# Side-chain substitutions in a minibinder against a DUF4355 protein

## The starting design

The target was a DUF4355 domain-containing protein from Peptoniphilaceae, possibly a single domain of it.

Target sequence: MDETNLNVNQEANLEAQEQEAKKATEGQAGQNDQGQDKEGKTFSQEDVTAIVEARLARERAKMEKEAEKKVASAKKEAERLAKLSEEERQKEEDQAKDKALAEAKAELARVYLERDTVNRLSEEKIPTDFKDFLMGADAEATNENIKAFKPVFESMVQREVEERLKGKTPKRASQAGKPDVWAGLKDKYKKG

Starting binder: MTNEEKIAEIKKEMKALLKEIKKVSKKLEEPESEDEKEDAIEEAVDVFLGFAGLMEILKILKQ

Backbone model:
């Protein structure tokens, strides 16, 4: 029965031993030297100390295991937050790239529109000085403007040619401060 | 007003002249009478003079 120390350590398994401890407590109230019966389940101070130290060791192990779980959980949370922050940063970079690409495409489209406008005006025999006036937001608007402008411009030119062919003296040149080229245009539709 | 603001206002007025040019262009292509055609030619001269004036001012402001 000298395995009493080991039986004390098997406390989780021992309702019978728990009952035995209660009887020993009741029977030994105020007695240390209970040398009545060594078989009588008396626990020495060394036995009690060992039980307490074993429980403390288990509690420390449990607390360490719980602390390790908290550290692992905090590490997983930090890694998840870092991944989320990286995804948000990548999304911002992608959006900035998309914006920069769209702006570059728009600028390039503007440059091509300007070049095409100049070419179209040259083909129509219209001075390219009118580019800024006739250039719209896109090619369709620009072409519409050029289409509308050309008959007006040609009528002005035809009138100028007819006025010069008549040799007519400009009546408004001294008043306007500029040559009255438009007086010549009025006569271009006279035919007799 | 700054020069940039004056330039923007002139460009707005030039857009209004574009609308007038479109009206005159239609009269020149589809006149209802010879009188309307001659009136459209007079309108073309007036619109062009307005445009030339605005272009001259715009060139001065961009110096």

The binder was a 63-residue design with two helices, and it had no well-defined position on the target. All structures and substitution effects described here were computed by modelling, not measured.

## Binder helix 2 and the end of helix 1

Glu38Lys + Glu42Gln + Ala44Lys + Phe48Leu ranked worse than the starting design. The variant made helix 2 more positive and shrank an aromatic side chain, but with neither design reliably placed, contacts could not explain the result.

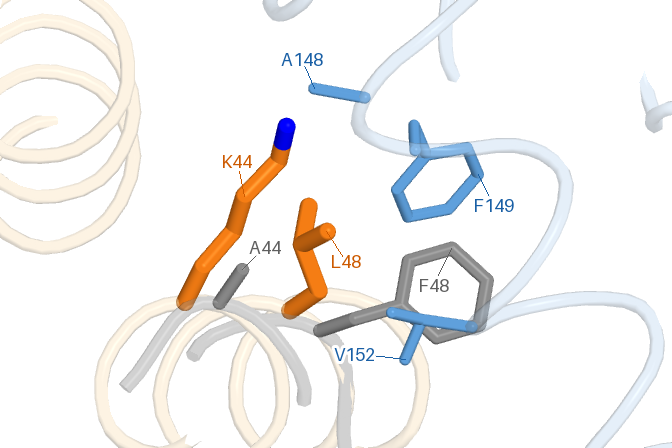
Phe48Leu and Ala44Lys near target Ala148, Phe149 and Val152, with the old binder overlaid on the new pose, old side chains in gray, new ones in orange and target residues in blue. The close-ups each come from a single predicted structure, whose polar contacts are dashed; only those that persist from model to model count as bonds in the text.

Lys22Arg was predicted to weaken binding. It preserved the positive charge on helix 1, and the placement remained uncertain.

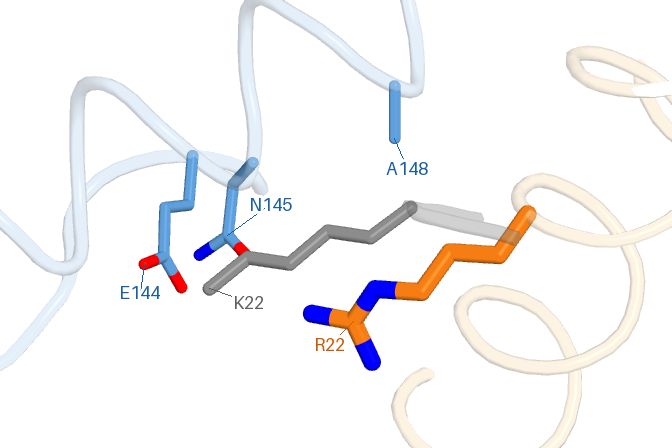
Lys22Arg near target Glu144, Asn145 and Ala148.

Val24Pro + Ala44Val + Phe48Met + Phe51Tyr was predicted to be deleterious, again without a dependable pose. Proline may have disrupted helix 1, although its effect was not isolated.

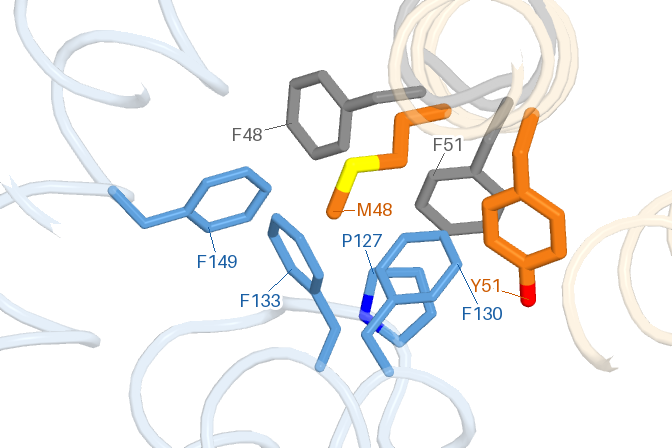
Phe48Met and Phe51Tyr near target Phe130, Phe133 and Phe149, with the old binder overlaid.

Phe51Val improved predicted binding and became the current lead. The binder now had a defined position, with Val51 of helix 2 resting against target Phe130 and Phe133. A compact hydrophobic side chain may have let the helix settle more readily against these rings.

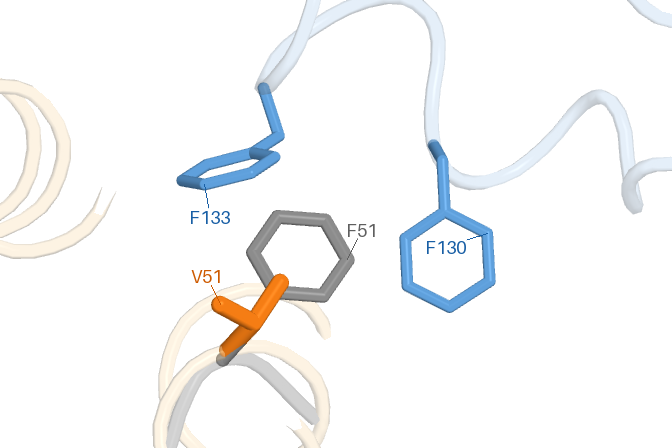
Phe51Val beside target Phe130 and Phe133, with the old binder overlaid.

## Helix 1 and neighbouring positions

Glu9Val + Ile21Leu + Lys22Pro + Leu49Arg ranked worse than the current lead. Leu21 kept the contacts with target Phe133, Ala148 and Phe149 and added Val152, while position 9 remained without a stable partner. However, Pro22 fell within a helix, and Arg49 lay near the like-charged target Arg159 and Arg172. Either could have contributed to the loss, which came with a shifted pose.

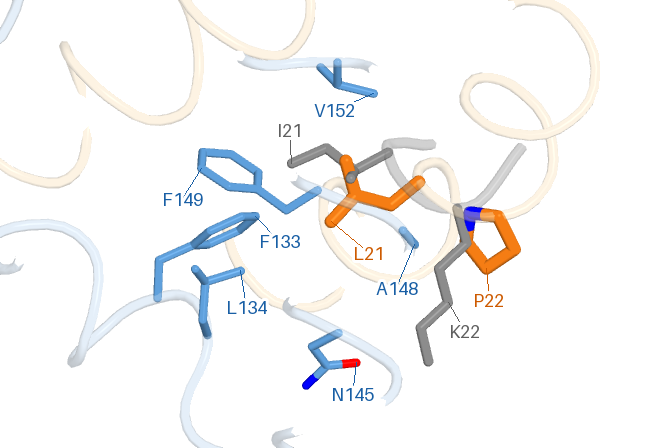
Ile21Leu and Lys22Pro near target Phe133, Asn145, Ala148, Phe149 and Val152, with the old binder overlaid.

Lys22Ile reduced predicted binding. Lysine had grazed target Glu144, Asn145 and Ala148, whereas isoleucine brushed only Ala148. A flexible polar residue may suit this rim, but charge alone was an incomplete explanation, since arginine had also ranked worse in the starting design.

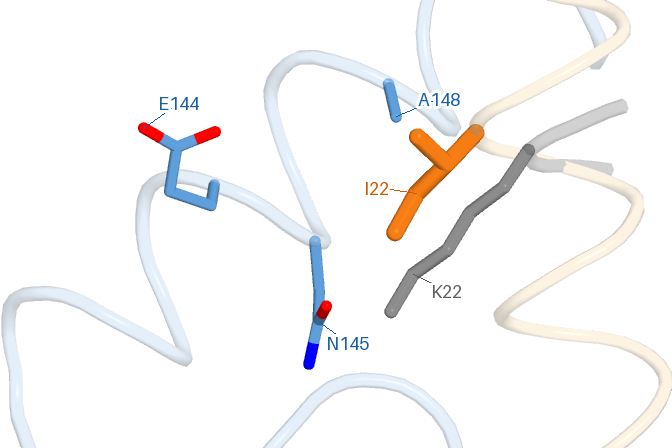
Lys22Ile near target Glu144, Asn145 and Ala148.

Met14Val was predicted to weaken binding. Both side chains touched target Phe133, but the shorter valine may have covered the ring less well. Elsewhere, binder Ile57 lost target Leu185, while binder Glu29 gained target Pro151.

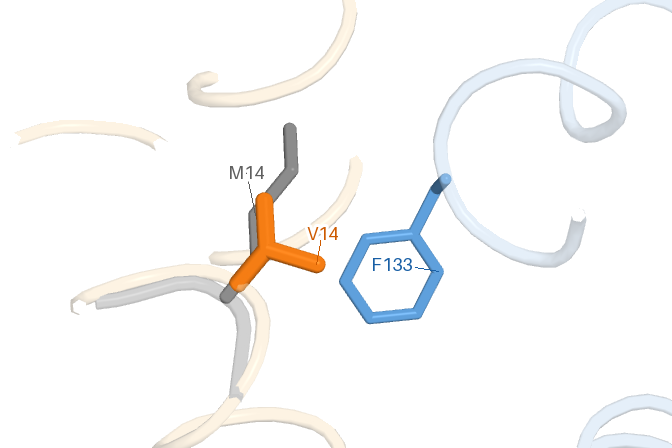
Met14Val beside target Phe133, with the old binder overlaid.

With Ser25Ile + Glu29Phe + Leu54Phe + Met55Tyr, predicted binding fell sharply and the pose became unreliable. In the current lead, Ser25 hydrogen-bonded to the backbone of target Ala148, which an isoleucine side chain cannot do. Glu29 skimmed target Pro151, Leu54 met Tyr189, and Met55 lay against Phe130 and Phe133. Aromatic rings at those three binder positions may have crowded the interface, but no single cause could be assigned.

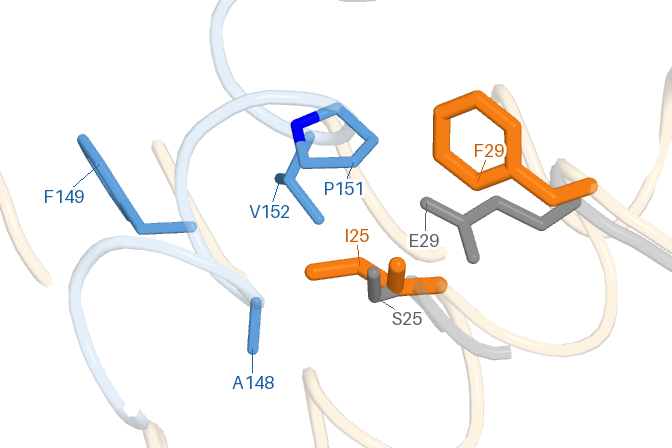
Ser25Ile and Glu29Phe near target Ala148, Phe149, Pro151 and Val152, with the variant overlaid on the earlier pose.

## Helix 2 and the hydrophobic face

Gly50Gln was predicted to strengthen binding greatly and was carried forward. Neither residue made a persistent target contact, so the contacts did not account for the gain. Glutamine favors helices far more than glycine does, and it may have steadied the segment bearing binder Phe48 and Val51.

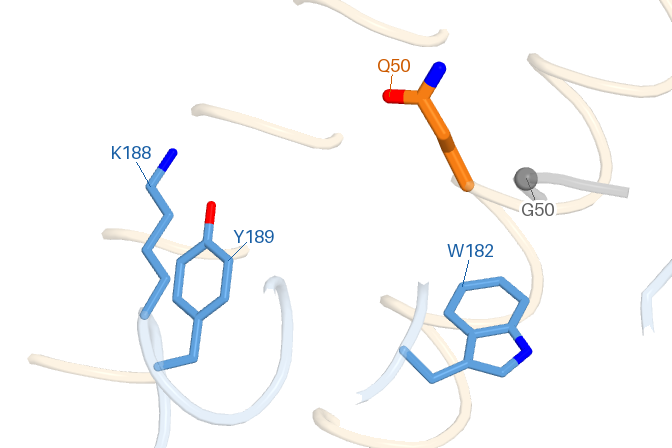
Gly50Gln with target Trp182, Lys188 and Tyr189.

Ile21Met + Val51Phe + Met55Phe + Ile57Glu left predicted binding essentially unchanged and was not retained. Met21 exchanged target Phe133 and Ala148 for Val152, Phe51 added target Phe149, and Phe55 traded target Asp132 and Phe133 for Asp129. Position 57 had no lasting contact before or after. The pose shifted, and the Ser25 hydrogen bond disappeared. Phenylalanine could thus be accommodated at position 51 in this altered setting.

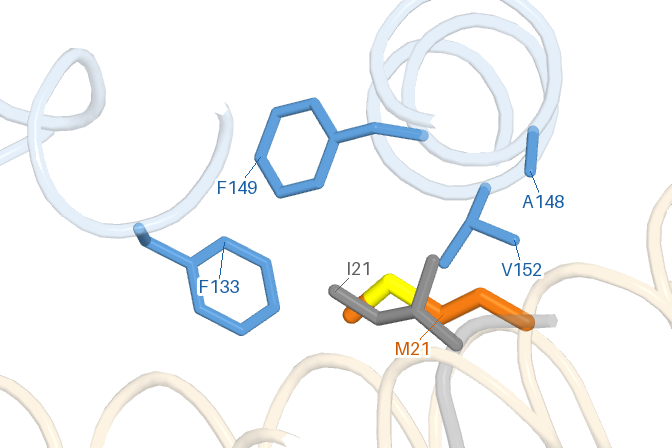
Ile21Met near target Phe133, Ala148, Phe149 and Val152.

Lys11Phe + Ile21Val + Val45Ile + Phe48Val was predicted to be beneficial and became the current lead. Val48 kept the contacts of phenylalanine with target Phe130, Phe149, Phe153 and Met156 and added Val152. Val21 retained its partners, Ile45 stayed against target Met156 and Arg159, and Phe11 only grazed target Asp132. Binder Ile41, Ala52 and Leu58 gained contacts with target Arg159, Phe130 and Asp132, respectively. Smaller central side chains may have allowed a closer fit, although the substitutions were not tested separately.

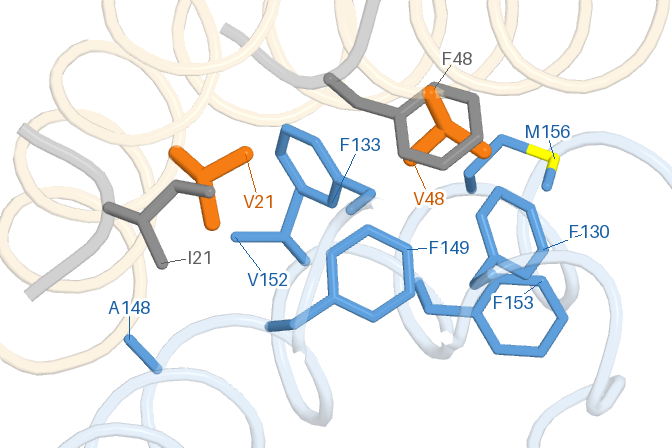
Phe48Val and Ile21Val among target Phe130, Phe133, Phe149, Val152, Phe153 and Met156.

Lys6Arg + Leu18Ala + Leu28Ile + Ala52His ranked far worse. The pose shifted, and each substituted position lost a target partner: Trp182 for position 6, Asn145 for 18, Ser155 for 28 and Phe130 for 52. Truncating Leu18 or placing a larger, polar histidine beside target Phe130 could each have loosened the packing.

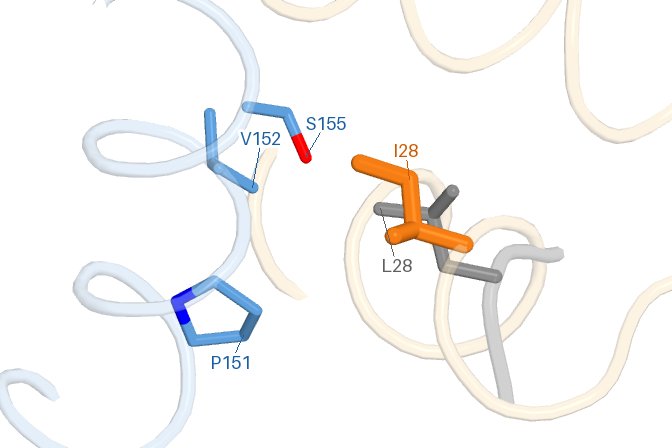
Leu28Ile near target Pro151, Val152 and Ser155.

## Around target Phe133, Trp182 and Arg159

Met14Phe was predicted to be neutral and was not kept. The ring maintained contact with target Phe133 and reached Asp132, but binder Val48 lost target Val152 and binder Ala52 lost target Phe130. Together with the valine result, this suggested that position 14 needed a reasonably large hydrophobic side chain.

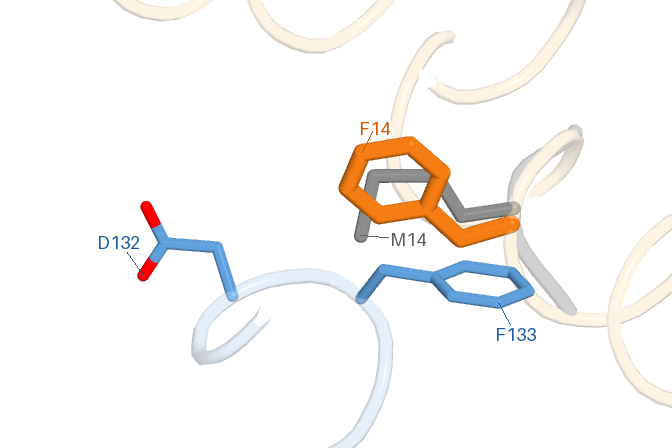
Met14Phe beside target Asp132 and Phe133, with the old binder overlaid.

Leu18Met ranked about level with the current lead, which stayed in place. Methionine preserved the contacts with target Phe133 and Asn145 and added Leu134, while binder Lys22 gained a hydrogen bond to Asn145. Either hydrophobic residue appeared to fill this site adequately.

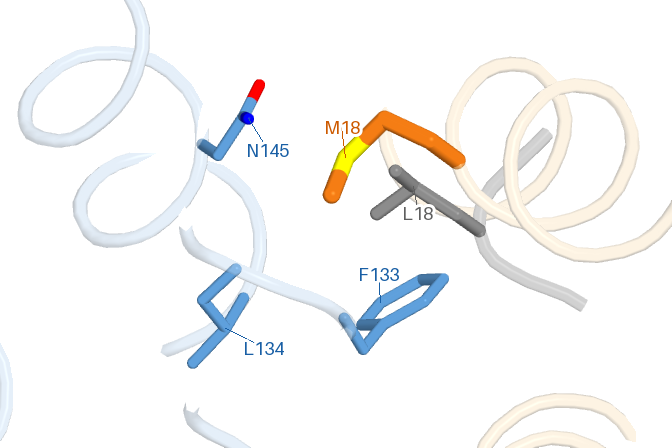
Leu18Met beside target Phe133, Leu134 and Asn145.

Gly53Tyr produced no clear change in predicted binding and was set aside. Tyrosine lay against target Trp182 and Leu185, where glycine had no regular partner. The contacts did not explain why this extra packing brought no gain.

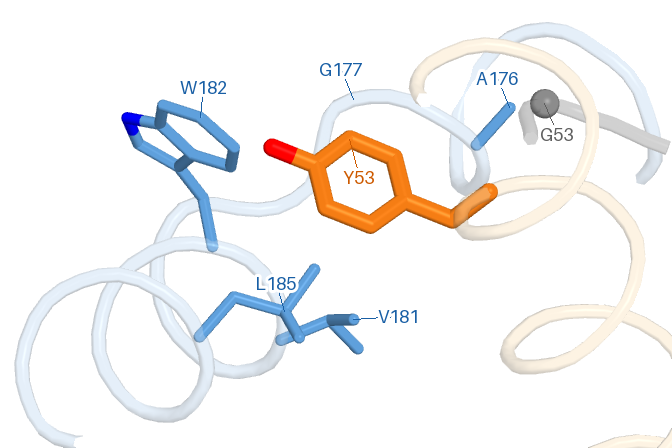
Gly53Tyr near target Val181, Trp182 and Leu185.

Glu42Tyr was predicted to be neutral and was not adopted. It replaced a salt bridge to target Arg159 with a glancing contact. The bridge seemed dispensable, perhaps because binder Glu38 also paired with that arginine in the current lead.

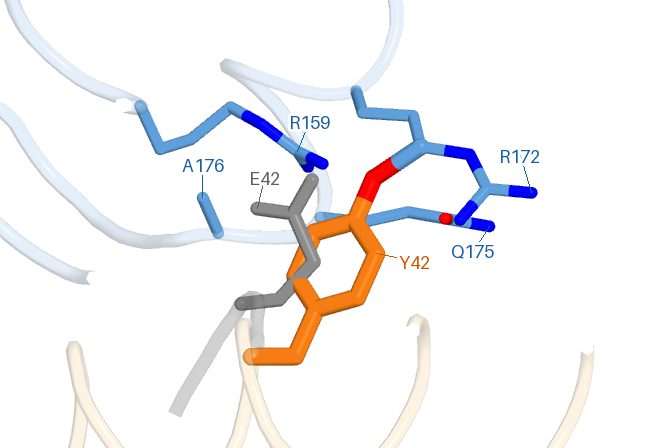
Glu42Tyr near target Arg159 and Arg172.

## The complete interface

The best design combined Lys11Phe + Ile21Val + Val45Ile + Phe48Val + Gly50Gln + Phe51Val. It ranked far better than the starting design and had a confidently predicted interface.

Final binder: MTNEEKIAEIFKEMKALLKEVKKVSKKLEEPESEDEKEDAIEEAIDVVLQVAGLMEILKILKQ

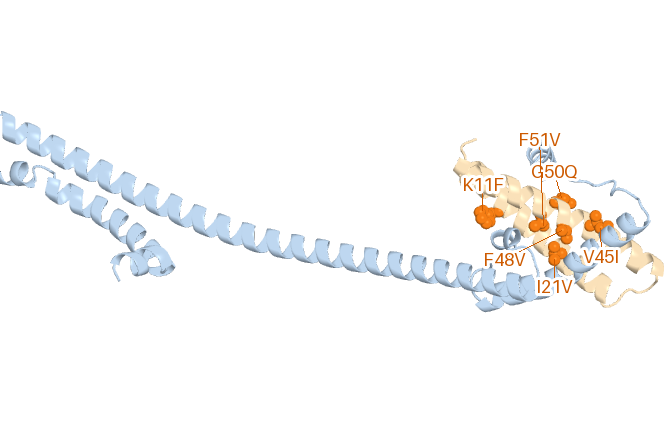
The final complex, with the target in pale blue, the binder in pale orange and side chains that differ from the start as orange spheres.

The predictions favored a hydrophobic binder face over target Phe130, Phe133, Phe149, Val152, Phe153 and Met156. Compact valines at binder positions 21, 48 and 51 formed its centre, flanked by Ile45, Ala52 and Met55. Larger hydrophobic residues suited positions 14 (methionine or phenylalanine) and 18 (leucine or methionine) beside target Phe133. Glutamine was strongly preferred to glycine at position 50, probably for helix stability.

Around this face, binder Ser25 hydrogen-bonded to the backbone of target Ala148. Binder Glu38 and Glu42 paired with target Arg159, Glu13 with target Lys188, and Lys62 with target Asp132, although Glu42 was replaceable.

The predictions disfavored valine at binder position 14 and each replacement tried for Lys22. Combined variants also suggested, less conclusively, avoiding helical prolines, positive charge near target Arg159 and Arg172, and bulky residues at binder positions 25 and 52. Additional contacts alone did not reliably improve predicted binding.